The target is an mRNA interferase toxin of the RelE/StbE family, from a type II toxin-antitoxin system of Spirochaetota. Its site spans helical surfaces, a strand and an adjoining loop.

Target sequence: MTVKKYKINIYPSAEKDLLEIKEYFVNKLKTSPNNLFQKFYDSLDLLEFNPTIHSLVKDTYLNQLGYRMYPIDNFLVFYVIVNDEIQIHRFLYGKRDYLLIL

Starting binder, a 123-residue nanobody: QVQLVESGGGLVQAGGSLRLSCAASESISSFRSIGWFRQAPGPEREFVATIIILVDSTYYRNSVKGRFTISRDNAKNTVYLQMNNMKPEDTAVYYCAAGPRTGLPNEDDYDYWGQGTQVTVSS

Folding the sequences together gives this model.
Amino acid sequence: MTVKKYKINIYPSAEKDLLEIKEYFVNKLKTSPNNLFQKFYDSLDLLEFNPTIHSLVKDTYLNQLGYRMYPIDNFLVFYVIVNDEIQIHRFLYGKRDYLLIL
Amino acid sequence: QVQLVESGGGLVQAGGSLRLSCAASESISSFRSIGWFRQAPGPEREFVATIIILVDSTYYRNSVKGRFTISRDNAKNTVYLQMNNMKPEDTAVYYCAAGPRTGLPNEDDYDYWGQGTQVTVSS
Repeated sequence: MTVKKYKINIYPSAEKDLLEIKEYFVNKLKTSPNNLFQKFYDSLDLLEFNPTIHSLVKDTYLNQLGYRMYPIDNFLVFYVIVNDEIQIHRFLYGKRDYLLIL
Repeated sequence: QVQLVESGGGLVQAGGSLRLSCAASESISSFRSIGWFRQAPGPEREFVATIIILVDSTYYRNSVKGRFTISRDNAKNTVYLQMNNMKPEDTAVYYCAAGPRTGLPNEDDYDYWGQGTQVTVSS
């Protein structure tokens, strides 16, 4: 029996977020983001087989766009499911007002 | 044309170590991801480890974490896989793979593939 596997697509906006997080950890905190990134990548493995495991965002606008979100440490991952693809759009510090920047 | 050439495979006793090399025909920095997959007899090709070039981060299959280390030497256009404390279940053909996207365990994110090098771990 073959379990359906969704393709992960890390969007350029999320790549930029990853780079900003790395720069913050290395330059400001003087520590490695490696543990955070490992958790992030591990979470994507889970999504490949369970794309709807996380709830839709409650905000009406983002909900209608299909956004789902989940936490990794103090950060939030935002994604949408389009066909057989999971599009990772953002990886943001959780205290940011994501309604203003999505 | 991008070419990836693996080397360093062979026979090793359980608990032993082996280092694989992947020589690229282009600068390592021209890729978004470069790493290793493996295929044992039977099911599909397995992800092993990758370097996420943009953030200089490494990611490992859980079963090799702590035993395998992926690294690179940009001057030599070469990626390495250091395999320590090897087990019979590590026996496989190991493939170097690279791609233009930030790739993870999904082989579809890797456009360029080497020919493979056999690694055999005897008990």

Numbering runs sequentially along each chain. On the target, the helical part of the site includes E15 to K22 and F37 to E48, the strand K7 to I10, and the loop K5 and Y6. All structures and binding outcomes here are computed, not measured. Each variant is compared with the parent sequence, the best design up to that point.

The first variant is I52P, in CDR2, where isoleucine packs against target Y41. It is predicted to bind much more weakly, and no reliable pose emerges. Proline probably distorts the backbone as well as shortening the side chain.

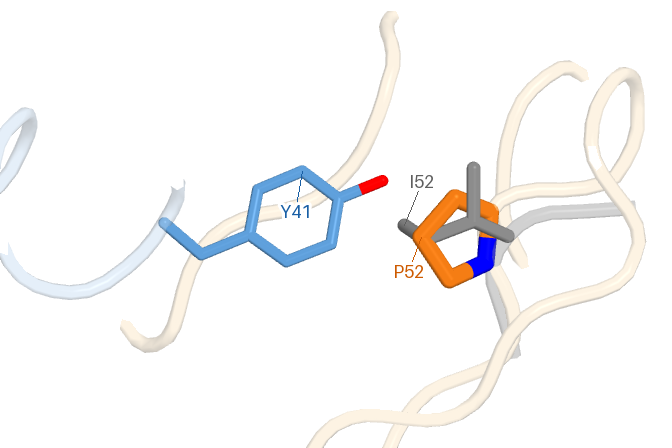
I52P beside target Y41, with the old side chain in gray, the new one in orange and target residues in blue. Throughout, dashed lines are the polar contacts of just the one model drawn; the text counts only contacts that most of the models share.

V55R replaces a CDR2 valine that rests on target L18, L19 and F37 and hydrogen bonds to K22 through its backbone. Predicted binding is far weaker, with no dependable placement of the binder. A long, charged side chain likely fits poorly on this hydrophobic patch.

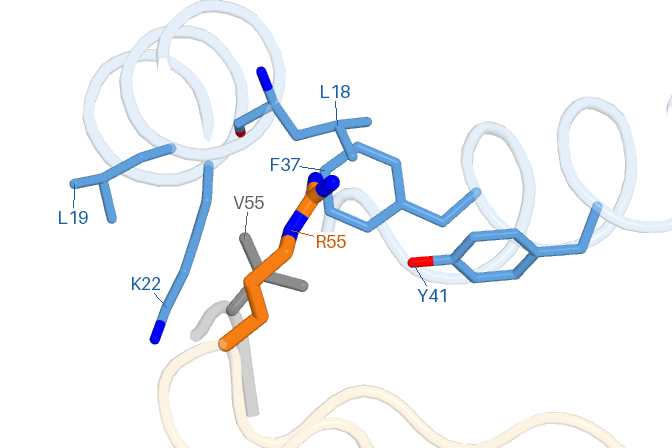
V55R laid onto the parent's pose, with target L18, L19, K22, F37 and Y41.

In CDR3, P105E changes a proline that packs on target D45. The variant is predicted to bind about as tightly as the parent and is not kept. The glutamate lies near the like charges of target D45 and E48, while binder S57 gains contact with target Y41, so gains and losses may cancel.

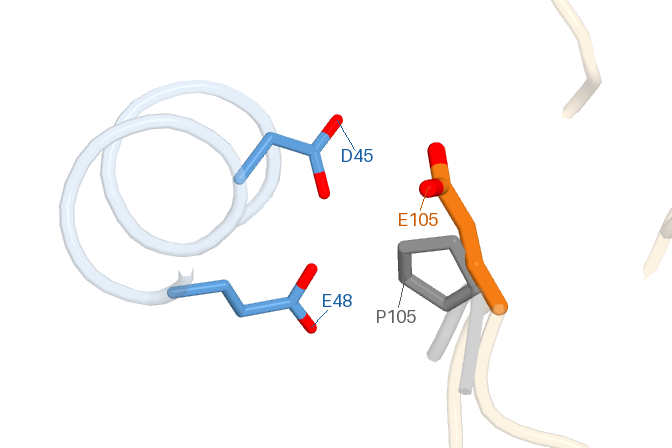
P105E with target D45 and E48.

V55A returns to the valine on target L18, L19 and F37. This variant is predicted to bind much more weakly, and its pose is uncertain. Alanine is presumably too small to cover the patch, so together with arginine it suggests that both size and hydrophobicity matter.

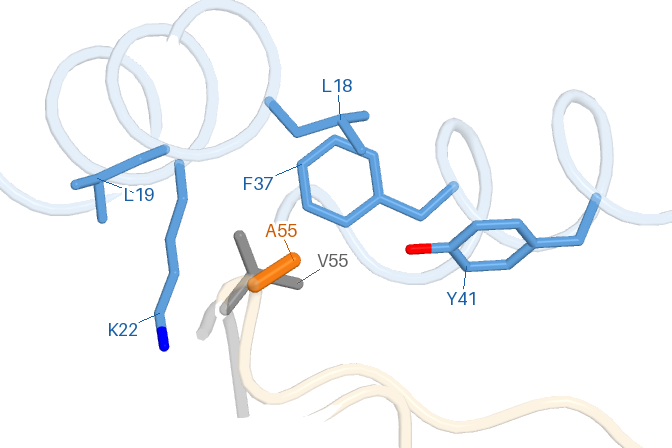
V55A with target L18, L19, K22, F37 and Y41.

Binder Y59, in CDR2, packs on target Q38, Y41 and D42 and hydrogen bonds to D42 and D45. With Y59N, predicted binding is much weaker and no convincing complex forms. Asparagine can hydrogen bond, but probably lacks the reach and surface of the ring.

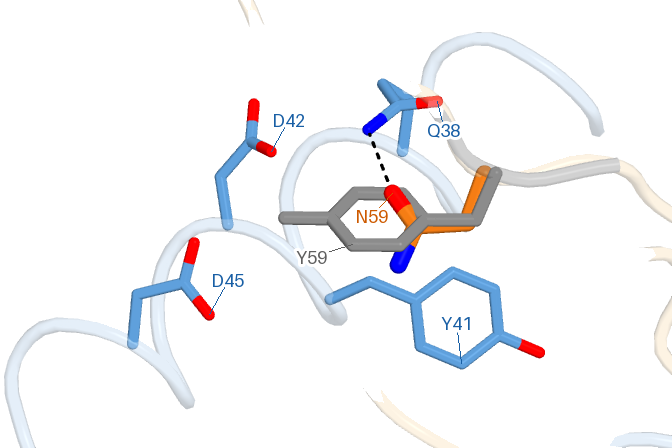
Y59N with target Q38, Y41, D42 and D45.

N106F alters a CDR3 residue that only grazes target K5, Y6, K7 and E48. The variant is predicted to bind more weakly. Phenylalanine packs on target I8 and E48, but binder P105 loses its packing on target D45, suggesting that the ring displaces the loop.

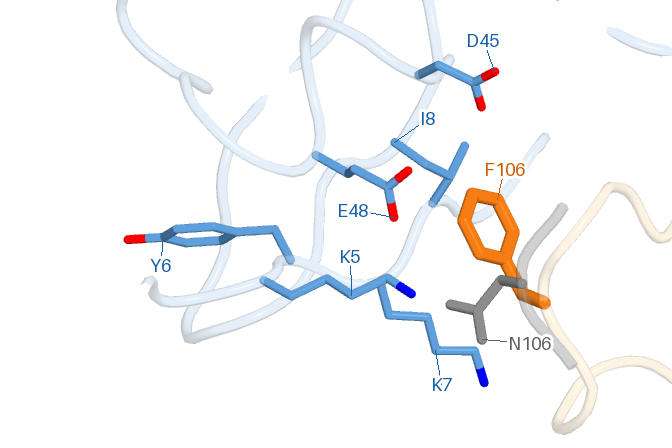
N106F with target K5, Y6, K7, I8, D45 and E48.

Y59L puts leucine in place of the tyrosine spanning target Q38, Y41, D42 and D45. Predicted binding is weaker, though the loss is smaller than with asparagine. Leucine packs only on Y41 and forms no hydrogen bonds. Hydrophobic bulk seems to do part of the tyrosine's job, with the ring and hydroxyl supplying the rest.

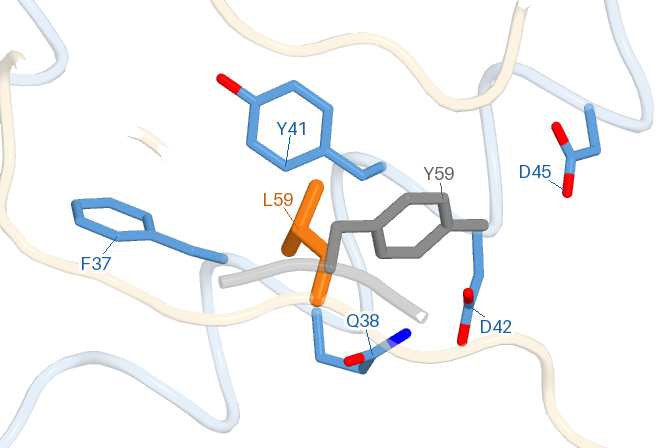
Y59L with target F37, Q38, Y41, D42 and D45.

L54Y changes a CDR2 leucine that packs on target E15. The variant is predicted to bind more tightly and becomes the parent sequence. Tyrosine still lies on E15, and binder S57 now packs on and hydrogen bonds to target Y41. A broad ring with a polar tip may suit the glutamate better than leucine does.

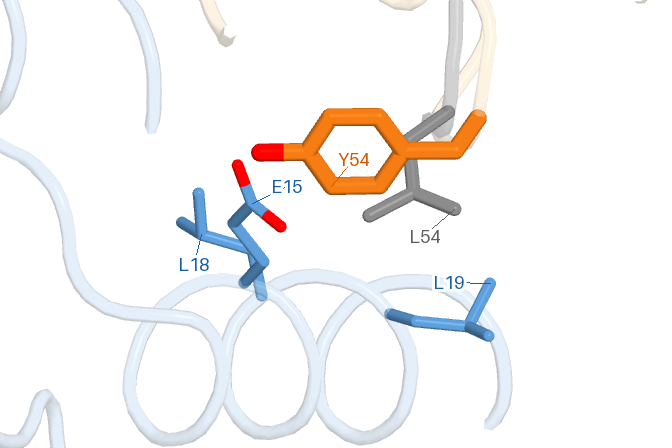
L54Y with target E15, L18 and L19.

S57R replaces that CDR2 serine against target Y41. It is predicted to bind far more weakly, and the binder finds no trustworthy pose. There is probably too little room for arginine so close to the helix.

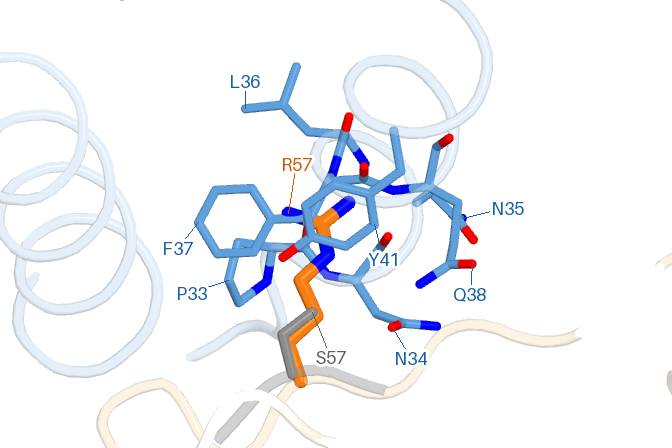
S57R laid onto the parent's pose, with target N34, F37, Q38, Y41 and nearby residues.

Next door, binder D56 only brushes target K22. D56F is predicted to bind much more weakly, with no well-defined pose. So light a contact does not explain the loss, though aspartate may support the CDR2 turn or complement the lysine's charge.

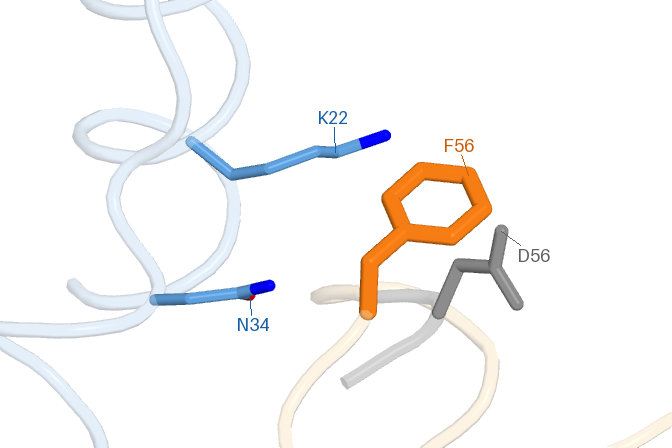
D56F with target K22 and N34.

T102V changes a CDR3 threonine that packs on target I10 and hydrogen bonds to E15. Predicted binding becomes much weaker. Valine packs on both residues but cannot make the hydrogen bond. Since the two side chains are nearly the same shape, the missing hydroxyl is the likely cause.

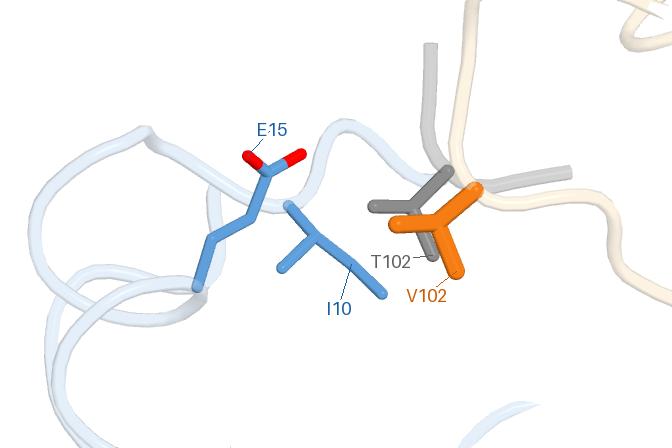
T102V with target I10 and E15.

P105T revisits the CDR3 proline, which in this parent makes only light contact with target D45. The variant is predicted to bind more tightly, and the change joins L54Y in the parent sequence. Threonine merely skims target D45 and E48, so the contacts leave the gain unexplained. A neutral hydroxyl or a freer backbone may suit this acidic edge.

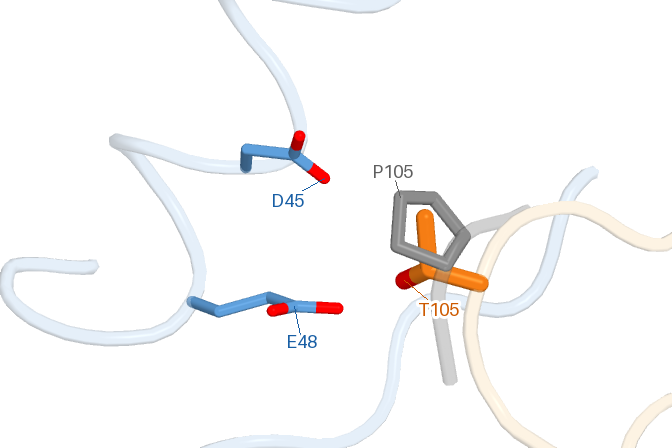
P105T with target D45 and E48.

In CDR1, R32 packs on target E15 and forms a salt bridge with it. R32W is predicted to bind far more weakly. Tryptophan hydrogen bonds to E15 and packs on target I10, but these contacts apparently cannot replace the charge pair.

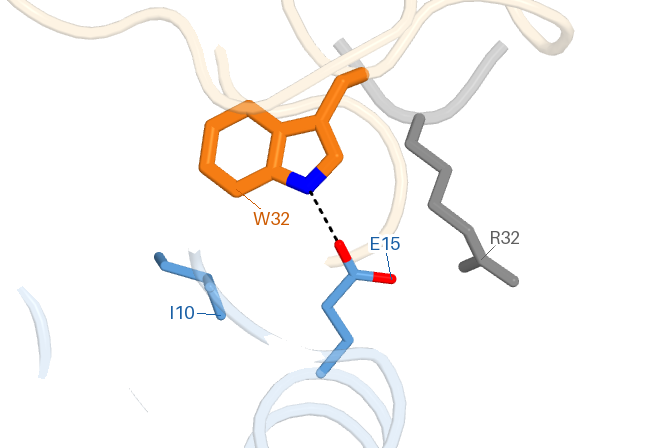
R32W with target I10 and E15.

D109N removes the charge from a CDR3 residue at the fringe of target I8. Predicted binding is essentially unchanged, and the parent stays. Asparagine hydrogen bonds to target N9 and the I8 backbone, and binder D108 gains a salt bridge with target K7. Such exposed polar contacts may do little more than replace bonds to water.

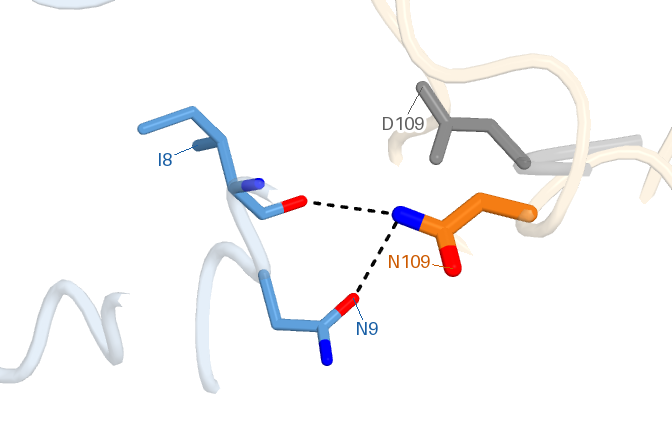
D109N with target I8 and N9.

I52F exchanges the isoleucine on target Y41 for an aromatic residue. The variant is predicted to bind more tightly and is carried forward with L54Y and P105T. Phenylalanine also packs on Y41, while binder Y54 reaches target L19 and binder V55 shifts from L19 toward E15. The larger ring probably fills the space better and reseats CDR2.

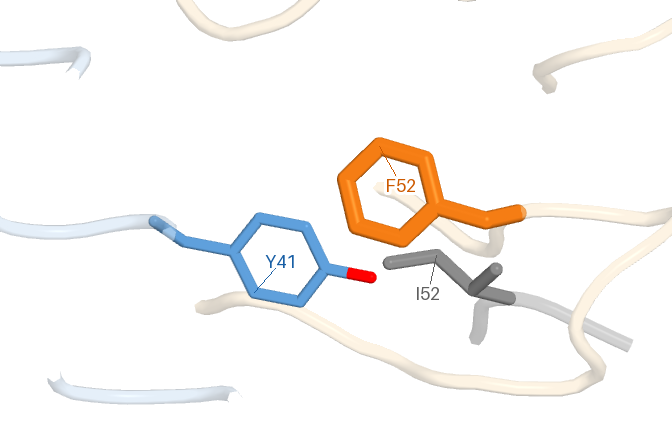
I52F with target Y41.

Binder T58, in CDR2, hydrogen bonds to target Q38 through its backbone. With T58G, predicted binding is much weaker. That bond survives, but binder Y54 loses target L19 and binder D56 loses a backbone hydrogen bond to target K22. Glycine likely loosens the segment that positions these residues.

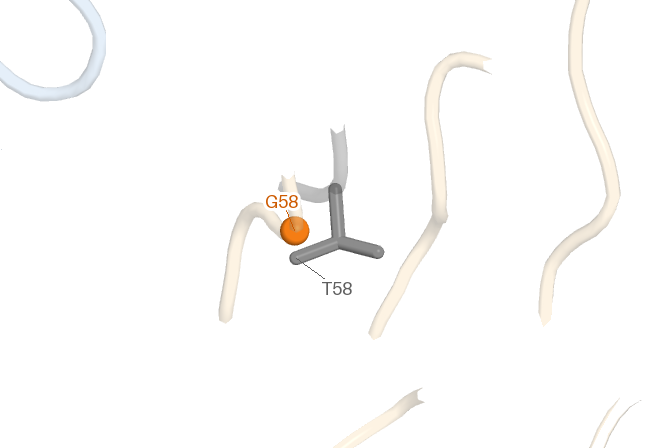
T58G, with no target residue close enough to be drawn.

T102P replaces the threonine that now packs on target I10 and E15, hydrogen bonds to E15 and pairs backbone to backbone with I10. It is predicted to bind more weakly. Proline keeps the packing but loses the hydrogen bonds, which again points to a need for a donor. Why it costs less than valine is unclear, although a new salt bridge from binder D56 to target K22 may compensate.

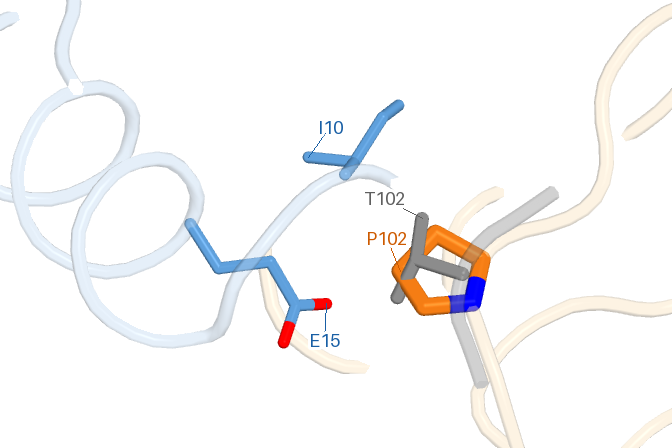
T102P with target I10 and E15.

F52D puts an acid in place of the ring on target Y41. The variant is predicted to bind much more weakly. Aspartate hardly reaches Y41, binder Y54 loses its packing, and the salt bridge from binder R32 to target E15 disappears. A short, charged residue probably leaves a gap that unsettles its neighbors.

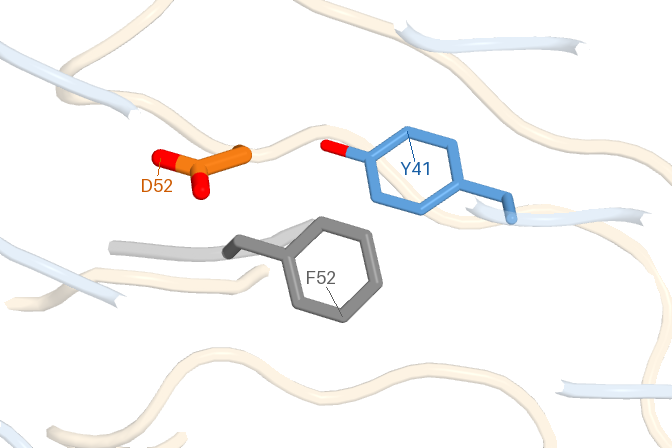
F52D with target Y41.

The best design carries I52F+L54Y+P105T. It is predicted to bind much more tightly than the starting nanobody, and its interface is modelled with confidence.

Final sequence: QVQLVESGGGLVQAGGSLRLSCAASESISSFRSIGWFRQAPGPEREFVATIFIYVDSTYYRNSVKGRFTISRDNAKNTVYLQMNNMKPEDTAVYYCAAGPRTGLTNEDDYDYWGQGTQVTVSS

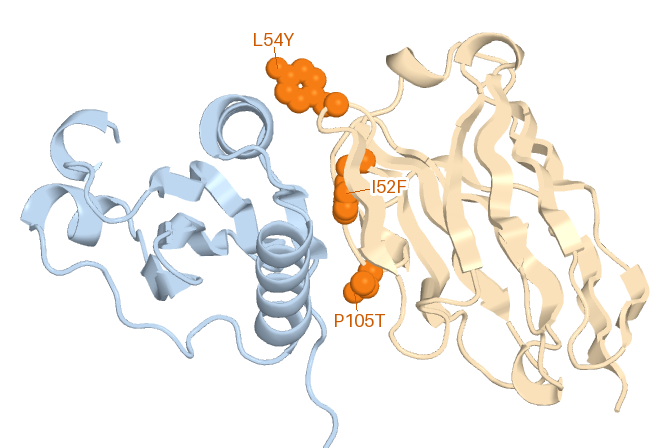
The final complex, with the target in pale blue, the binder in pale orange and the changed side chains as orange spheres.

The predictions favor a binder that covers the target's hydrophobic helical surface with CDR2. They prefer an aromatic ring at binder position 52 against target Y41, tyrosine at 54 over E15 and L19, valine at 55 on L18 and F37, and tyrosine at 59 across Y41 and D42. Binder L104 also packs on target Y41 and L44, though it is never varied.

The target's acids favor polar partners. Target E15 is best served by a positive charge at binder position 32 and a hydroxyl at 102. Threonine is preferred at 105, where the final model shows it hydrogen bonding to target D45 and E48. The predictions disfavor proline or aspartate at 52, alanine or arginine at 55, smaller residues at 59, bulky replacements at 56, 57 and 106, and glycine at 58. Extra polar contacts at the rim, as at 109, bring no predicted gain.